# Substitutions in a nanobody directed at a ketosteroid isomerase homolog

The starting design is a 115-residue nanobody (VHH) modelled against a ketosteroid isomerase homolog from Pseudomonadota. All structures and effects on binding described here are predictions, and none has been measured.

Target sequence: MNIEIIHLTSQWDKSVANCDSGSLAKDYIENVEVFDIGTQLVGCEKYKALWNSCFPYFGKSPKVSRRKVKLYAGNDLAFMHFYSKVSGSKIANPDEQPWCRTTVCFQKLSGEWFVVHEHVSMPIDFEKGVPALIMGEP

Starting nanobody: EVQLVESGGGLVQAGESLRLSCAASGSTLIIIYMGWYRQPPGKQREGVAAITNIDSIYYAESVKGRFAISKANAKNTVYLQMNSLRPEDTAVYYCKVLPGRFLYWGQGTQVTVSS

The two are predicted to dock like this:
């Protein structure tokens, strides 16, 4: 159990709840690489822009839900994976929103933990060529 | 905010055609998936046809060769052309869209095919 990673994750959730992309990216390295569901990006400015484009869809006080959280931490490298969903006041039926699969990779640099990579995905139904949405409890 | 506007349902005779449309206005995110589901009377909702942002297309076996899905790129609109309609195609048809990670359903439009 790494208390520093848990605290960083909790602060990230608070930044989401405040719709504050600047605070949300504070623990990300400048050239962070993010593989998102529909695109990939490099850099904190693009990461903040992605979240700014998402916040209006959630509404006020978005809440992050996680399931099946697993954390693997060494002295200066860590990764965490989980199923994730974000809700908010504009999501009429939050139970009808799909889960994403998320992996977050961390590196300790000069005594502080930073996110160096984030990967968010949905599975593919290869026969149909469409997303295989994860509904309900994963 | 995404708003879905569905149209094109109605009552028709067997063998006739209908064209459903669903316009997903207000999206600032790439719409990864647009598709149609239907719920026949007394039955569970089932997938009918879908198209992705990379033009992958799916059809349920029961509609292949009779139904055609298409989209209008600039208008975030998906169409379902339903030809050679049969009484068993009678259902409420729902549009489903996926802008980014967000899932939206339409309110549904009734399609009734009489013998």
């Amino acid at each position: 159990m790494n208390i520093e990673i848990i605290h960083l994750t909790s602060q990230w959730d608070k930044s989401v709840a405040n719709c504050d992309s600047g605070s949300l990216a504070k623990d990300y390295i400048e050239n962070v690489e993010v593989f998102d569901i529909g695109t990939q990006l490099v850099g904190c400015e693009k990461y903040k822009a992605l979240w700014n484009s998402c916040f209006p869809y959630f509404g006020k006080s978005p809440k992050v839900s996680r399931r099946k959280v697993k954390l693997y931490a060494g002295n200066d490298l860590a990764f965490m994976h989980f199923y994730s969903k974000v809700s908010g006041s504009k999501i009429a039926n939050p139970d009808e929103q799909p889960w994403c699969r998320t992996t977050v990779c961390f590196q300790k640099l000069s005594g502080e933990w930073f996110v160096v990579h984030e990967h968010v995905s949905m599975p593919i139904d290869f026969e149909k060529g469409v997303p295989a949405l994860i509904m309900g409890e994963p | 905010e995404v708003q879905l506007v569905e149209s094109g349902g109605g009552l028709v005779q067997a063998g006739e055609s209908l064209r459903l449309s669903c316009a997903a206005s207000g999206s600032t995110l790439i719409i990864i998936y647009m598709g149609w589901y239907r719920q026949p009377p007394g039955k569970q909702r089932e997938g009918v046809a879908a198209i992705t942002n990379i033009d992958s297309i799916y059809y349920a076996e029961s509609v292949k060769g009779r139904f055609a899905i298409s989209k209008a790129n600039a208008k975030n609109t998906v169409y379902l052309q339903m030809n050679s309609l049969r009484p068993e195609d009678t259902a409420v048809y729902y549009c489903k869209v996926l802008p980014g990670r967000f899932l939206y359903w339409g309110q549904g439009t009734q399609v009734t095919v009489s013998s």

Numbering runs sequentially along each chain and follows no antibody scheme. CDR1 lies against the target's helical C54 and Y57 and its loop residues I37, G38, V130 and P131. CDR2 runs along target K128 to V130, while CDR3 reaches from the helical patch to target Q97, P98, M122 and L133. Each mutant carries substitutions in the nanobody and is compared with the incumbent, the best design so far.

## 1. G100W

G100, in CDR3, has no stable contact with the target. Tryptophan here is predicted to be beneficial, and the mutant becomes the incumbent. W100 hydrogen-bonds to target D36 and packs against D36, W51, C54 and F58. The indole probably fills a largely hydrophobic space that glycine leaves empty, while offering its NH to the aspartate.

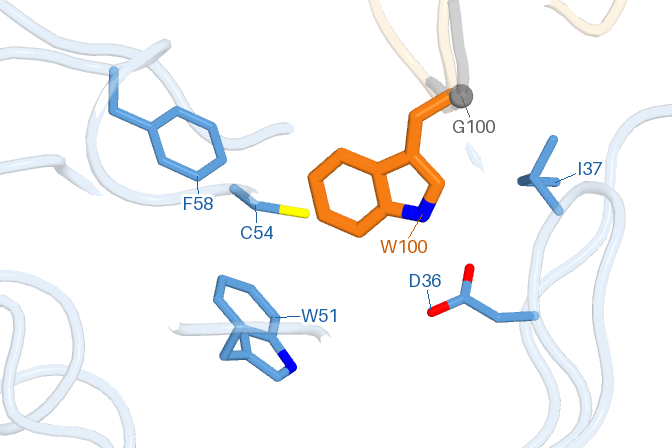
G100W beside target D36, I37, W51, C54 and F58, with the old side chain in gray, the new one in orange and target residues in blue. Throughout, dashed lines are the polar contacts of just the one model drawn; the description keeps to bonds found in a majority of the models.

## 2. Y58W/L103W

Y58 in CDR2 rests on target K128. L103 in CDR3 forms a backbone hydrogen bond to target Q97 and packs against P98, L133 and M135. The mutant ranks worse and is dropped. Neither tryptophan finds a new partner, W103 loses target M135, and the binder's T28 loses its hydrogen bonds to target Y57. The added bulk may shift the nanobody, though either substitution could be responsible.

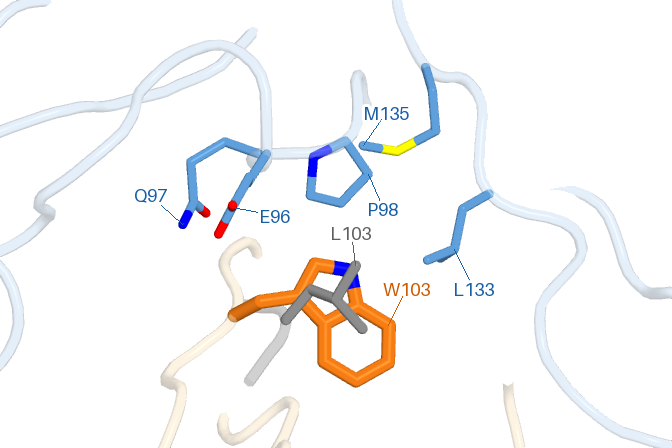
L103W with target E96, Q97, P98, L133 and M135.

## 3. G26S/S27P/A50V/T52D

In CDR1, G26 and S27 graze target Y57. In CDR2, A50 grazes target V130 and T52 packs against it. Together the substitutions are predicted to be deleterious, so the incumbent stays. S26 and V50 pack against target Y57 and V130 respectively, but D52 makes no stable contact and W100 loses target D36. A charge beside the nonpolar V130 may be unfavorable, as may proline's constraint on CDR1.

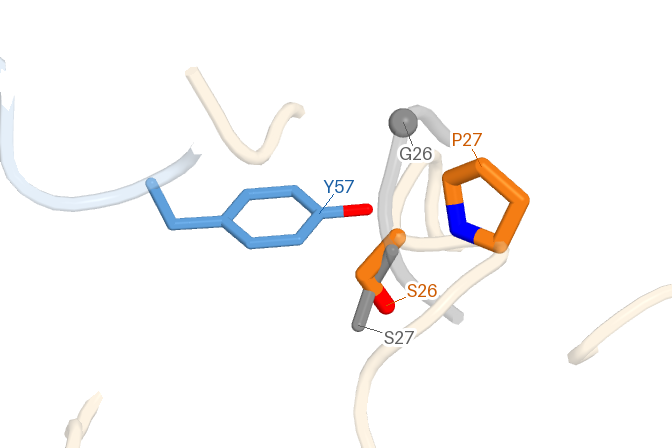
G26S and S27P near target Y57.

## 4. I30P/W100G

I30 in CDR1 lightly touches target I37 and G38, and W100 engages target D36, W51, C54 and F58. This mutant ranks worse and is set aside. Neither new residue holds a contact, and the binder's R101 loses a salt bridge to target D36. Given mutant 1, removal of the indole is the likely cause, although P30 may contribute.

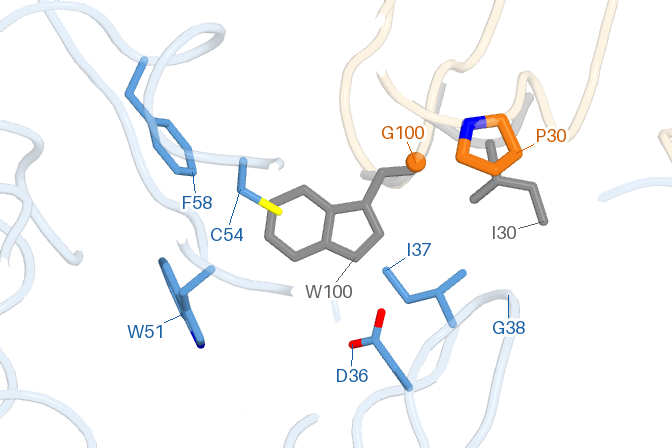
W100G and I30P with target D36, I37, G38, W51, C54 and F58.

## 5. Y33G/L98M

Y33 in CDR1 covers target V130 and P131, and L98 in CDR3 packs against target M122, P131 and L133. The pair is predicted to be strongly deleterious and is not kept. G33 has no stable contact, and M98 retains only target M122 and L133. Both positions thus release P131, which probably leaves this nonpolar loop poorly covered.

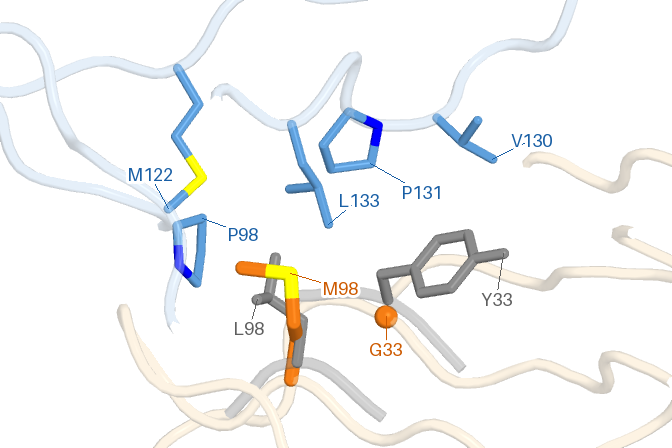
L98M and Y33G with target P98, M122, V130, P131 and L133.

## 6. S56H/Y58E

In CDR2, S56 brushes target G129 and Y58 lies on target K128. The mutant ranks far worse, leaving the incumbent in place. H56 gains packing on target G129 and a hydrogen bond to the K128 backbone, and E58 still touches K128, so these contacts do not explain the result. Losing an aromatic surface and placing an acid near target E127 are possible costs.

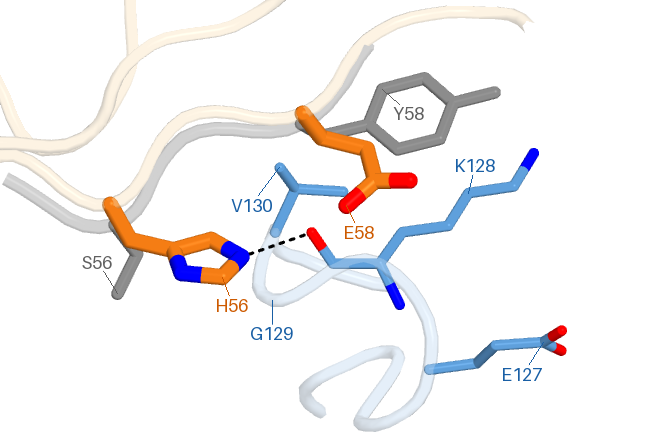
Y58E and S56H with target E127, K128, G129 and V130.

## 7. T28W/L29M

In CDR1, T28 hydrogen-bonds to target Y57, and L29 packs against target S53, C54 and Y57. This pair ranks better and is carried forward. W28 takes over the packing on target C54 and Y57, M29 lies on L50 and S53, and W100 also reaches L50. Broader nonpolar coverage of the helix may outweigh the lost hydrogen bonds, but neither substitution can be credited alone.

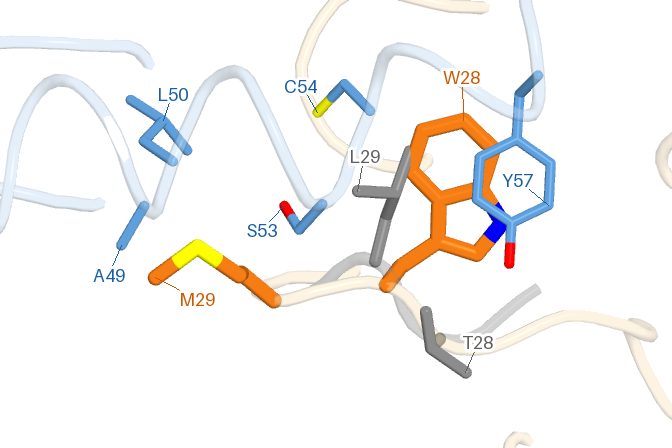
L29M and T28W with target A49, L50, S53, C54 and Y57.

## 8. S27N/W28T/A50V/Y58W

S27 makes a backbone hydrogen bond to target Y57, and W28 packs against target C54 and Y57. A50 grazes target V130, and Y58 rests on K128. The combination is predicted to be beneficial and replaces the incumbent.

N27 has little contact, but the restored T28 hydrogen-bonds to target Y57 and the S53 backbone, and G26 gains a backbone bond to Y57. V50 packs against target V130, while W58 spans E127 and K128. Fuller coverage of that loop plausibly helps. A50V and Y58W both appeared in lower-ranking mutants, so their effects there may have been masked by the accompanying substitutions.

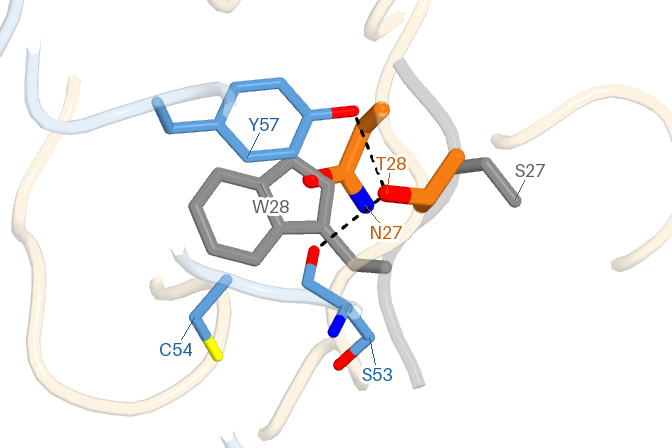
W28T and S27N with target S53, C54 and Y57.

## 9. N27F/W58E

N27 only skims target Y57, whereas W58 packs against target E127 and K128. The mutant ranks far worse and is discarded. F27 packs on target Y57, but G26 loses its bond to that residue. E58 retains only target K128, and the binder's I32 and Y33 release P131 and V130 respectively. Together with mutant 6, this suggests that glutamate is a poor replacement for an aromatic ring at 58, although neither mutant isolates it.

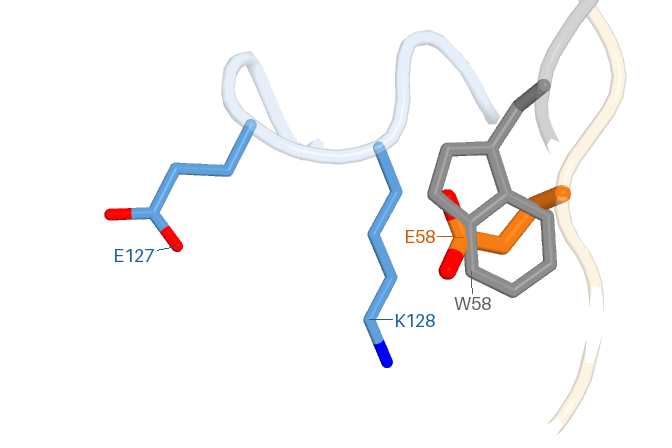
W58E with target E127 and K128.

## 10. T52S

T52 in CDR2 now makes only marginal contact with target G129 and V130. Serine is predicted to be neutral, and the incumbent is retained. S52 grazes target G129, and W58 gains a hydrogen bond to target E127. The threonine methyl group apparently contributes little in this setting.

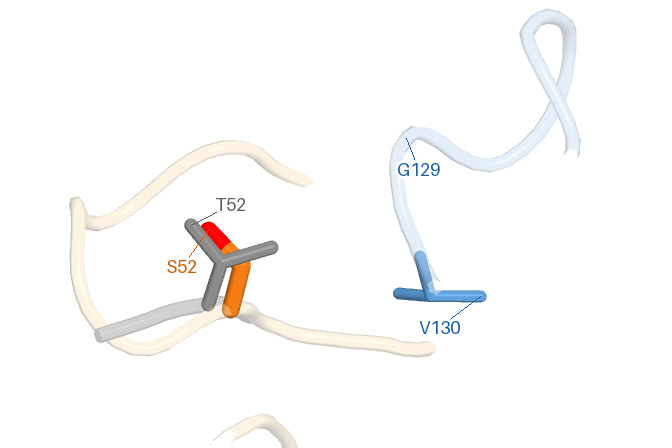
T52S with target G129 and V130.

## 11. M29W/L98I/L103Y/Y104F

M29 packs against target C54 and Y57, and L98 against target P131 and L133. L103 holds target Q97 and L133, while Y104 skims K90. The set is predicted to be strongly deleterious and is rejected. The complex cannot be modelled reliably, so no new contacts can be assigned. Larger rings at 29 and 103 or altered branching at 98 might disrupt the fit.

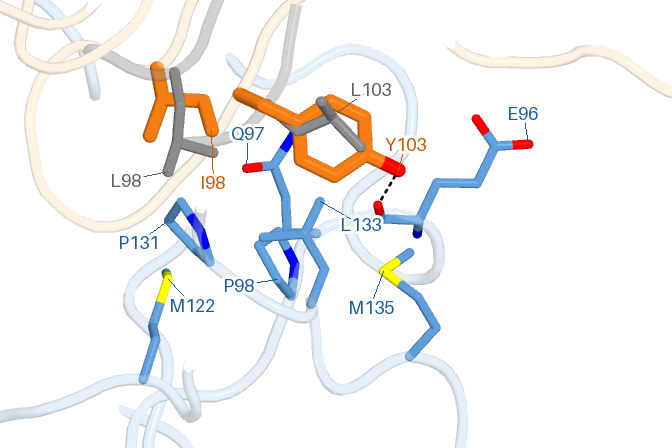
L103Y and L98I with target E96, Q97, P98, M122, P131, L133 and M135.

## 12. N27A/T28S/Y33M/L103F

N27 brushes target Y57, and T28 hydrogen-bonds to target S53 and Y57. Y33 covers target V130 and P131, and L103 contacts Q97 and L133. The mutant ranks far worse and is not adopted. A27 packs on target Y57, and F103 keeps leucine's contacts and adds P98. However, S28 and G26 lose their hydrogen bonds, and M33 and I32 lose target P131. A loosened CDR1 is a plausible explanation.

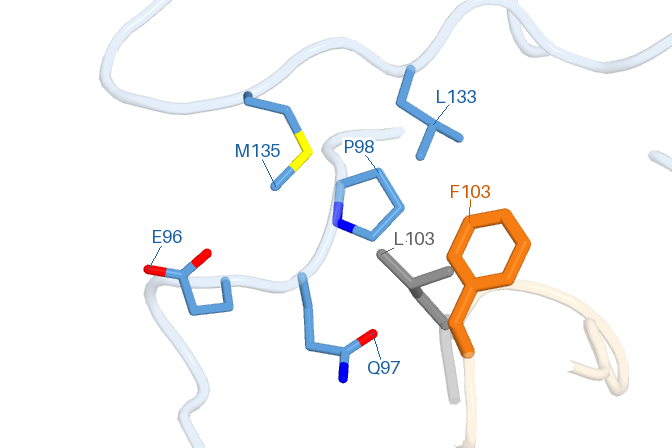
L103F with target E96, Q97, P98, L133 and M135.

## 13. N27S/L98G

N27 has slight contact with target Y57, and L98 packs against target P131 and L133. The predicted effect is strongly deleterious, and the incumbent stands. No dependable binding arrangement emerges. Because earlier incumbents carried serine at 27, suspicion falls on L98G, which removes a hydrophobic side chain and may make CDR3 more flexible.

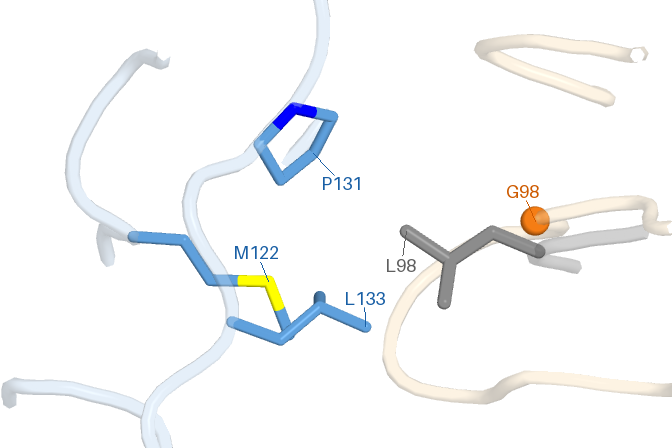
L98G with target M122, P131 and L133.

## 14. P99A/F102L

In CDR3, P99 has no stable target contact, and F102 packs against target F58 and I91. The mutant ranks better and becomes the incumbent. A99 likewise lacks a stable contact, and L102 keeps both partners. Nearby, L98 regains target M122 and W100 regains packing on target D36, although T28 loses its bond to S53. Removing the proline constraint or reducing the bulk at 102 may let CDR3 settle more closely.

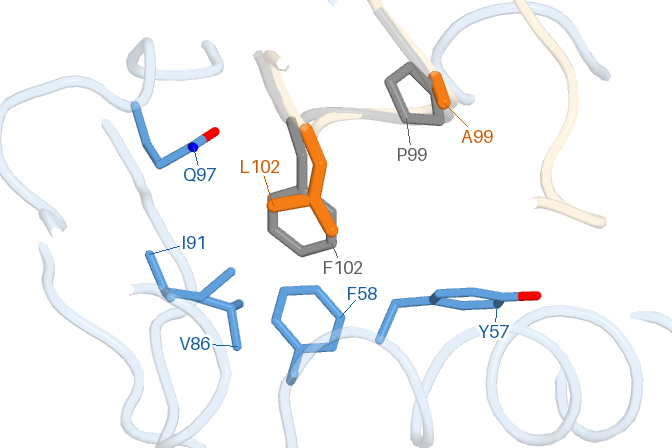
F102L and P99A with target Y57, F58, V86, I91 and Q97.

## 15. V50I/L98Y/L103F/Y104T

V50 packs against target V130, and L98 against target M122 and P131. L103 contacts target Q97, P98 and L133, and Y104 grazes Y57. These substitutions rank far worse and are not carried forward. I50 and F103 keep the same partners, T104 has no stable contact, and Y98 exchanges target P131 for I37. G26 and T28 each lose hydrogen bonding to target Y57, suggesting that the larger CDR3 side chains may displace CDR1.

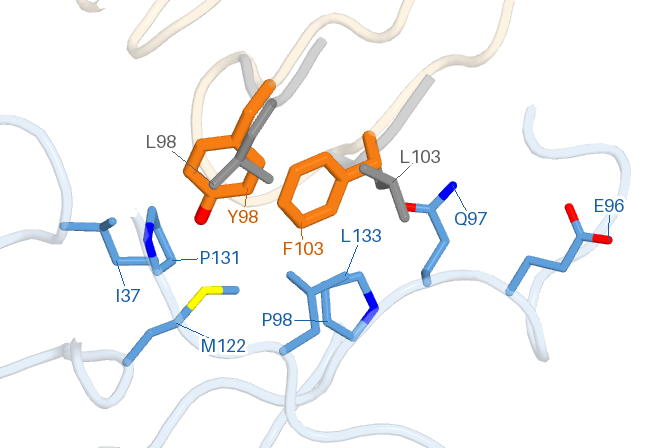
L103F and L98Y with target I37, E96, Q97, P98, M122, P131 and L133.

## The final design

Mutant 14 is the best overall. It carries S27N/L29M/A50V/Y58W/P99A/G100W/F102L, ranks far better than the starting design, and has a confidently predicted interface.

Final nanobody: EVQLVESGGGLVQAGESLRLSCAASGNTMIIIYMGWYRQPPGKQREGVAVITNIDSIWYAESVKGRFAISKANAKNTVYLQMNSLRPEDTAVYYCKVLAWRLLYWGQGTQVTVSS

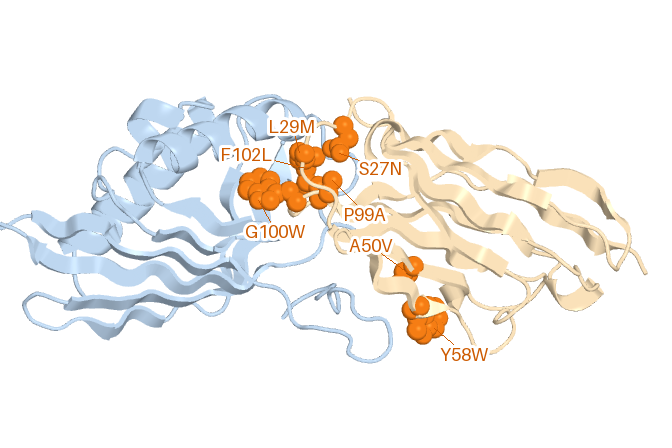
The final complex, with the target in pale blue, the binder in pale orange and side chains that differ from the start as orange spheres.

## What the predictions favor

The best-supported feature is tryptophan at binder position 100, packed against target L50, W51, C54 and F58 and hydrogen-bonded to D36. Beside it, R101 forms a salt bridge with target D36, and leucine at 102 suffices to cover target F58 and I91. In CDR1, the predictions favor hydrogen bonds from G26 and T28 to target Y57, with the flexible, nonpolar M29 against the helix.

Along target E127 to L133, they favor aromatic rings at binder positions 33 and 58, valine at 50, and leucine at 98 and 103. The backbone of L103 also bonds to target Q97. Position 52 accepts either threonine or serine.

The changes to avoid are glycine at 100, glutamate at 58, replacement of Y33 or L98, and aromatic residues at 103. Apart from glycine at 100, these appear only alongside other substitutions, so their individual costs remain inferences.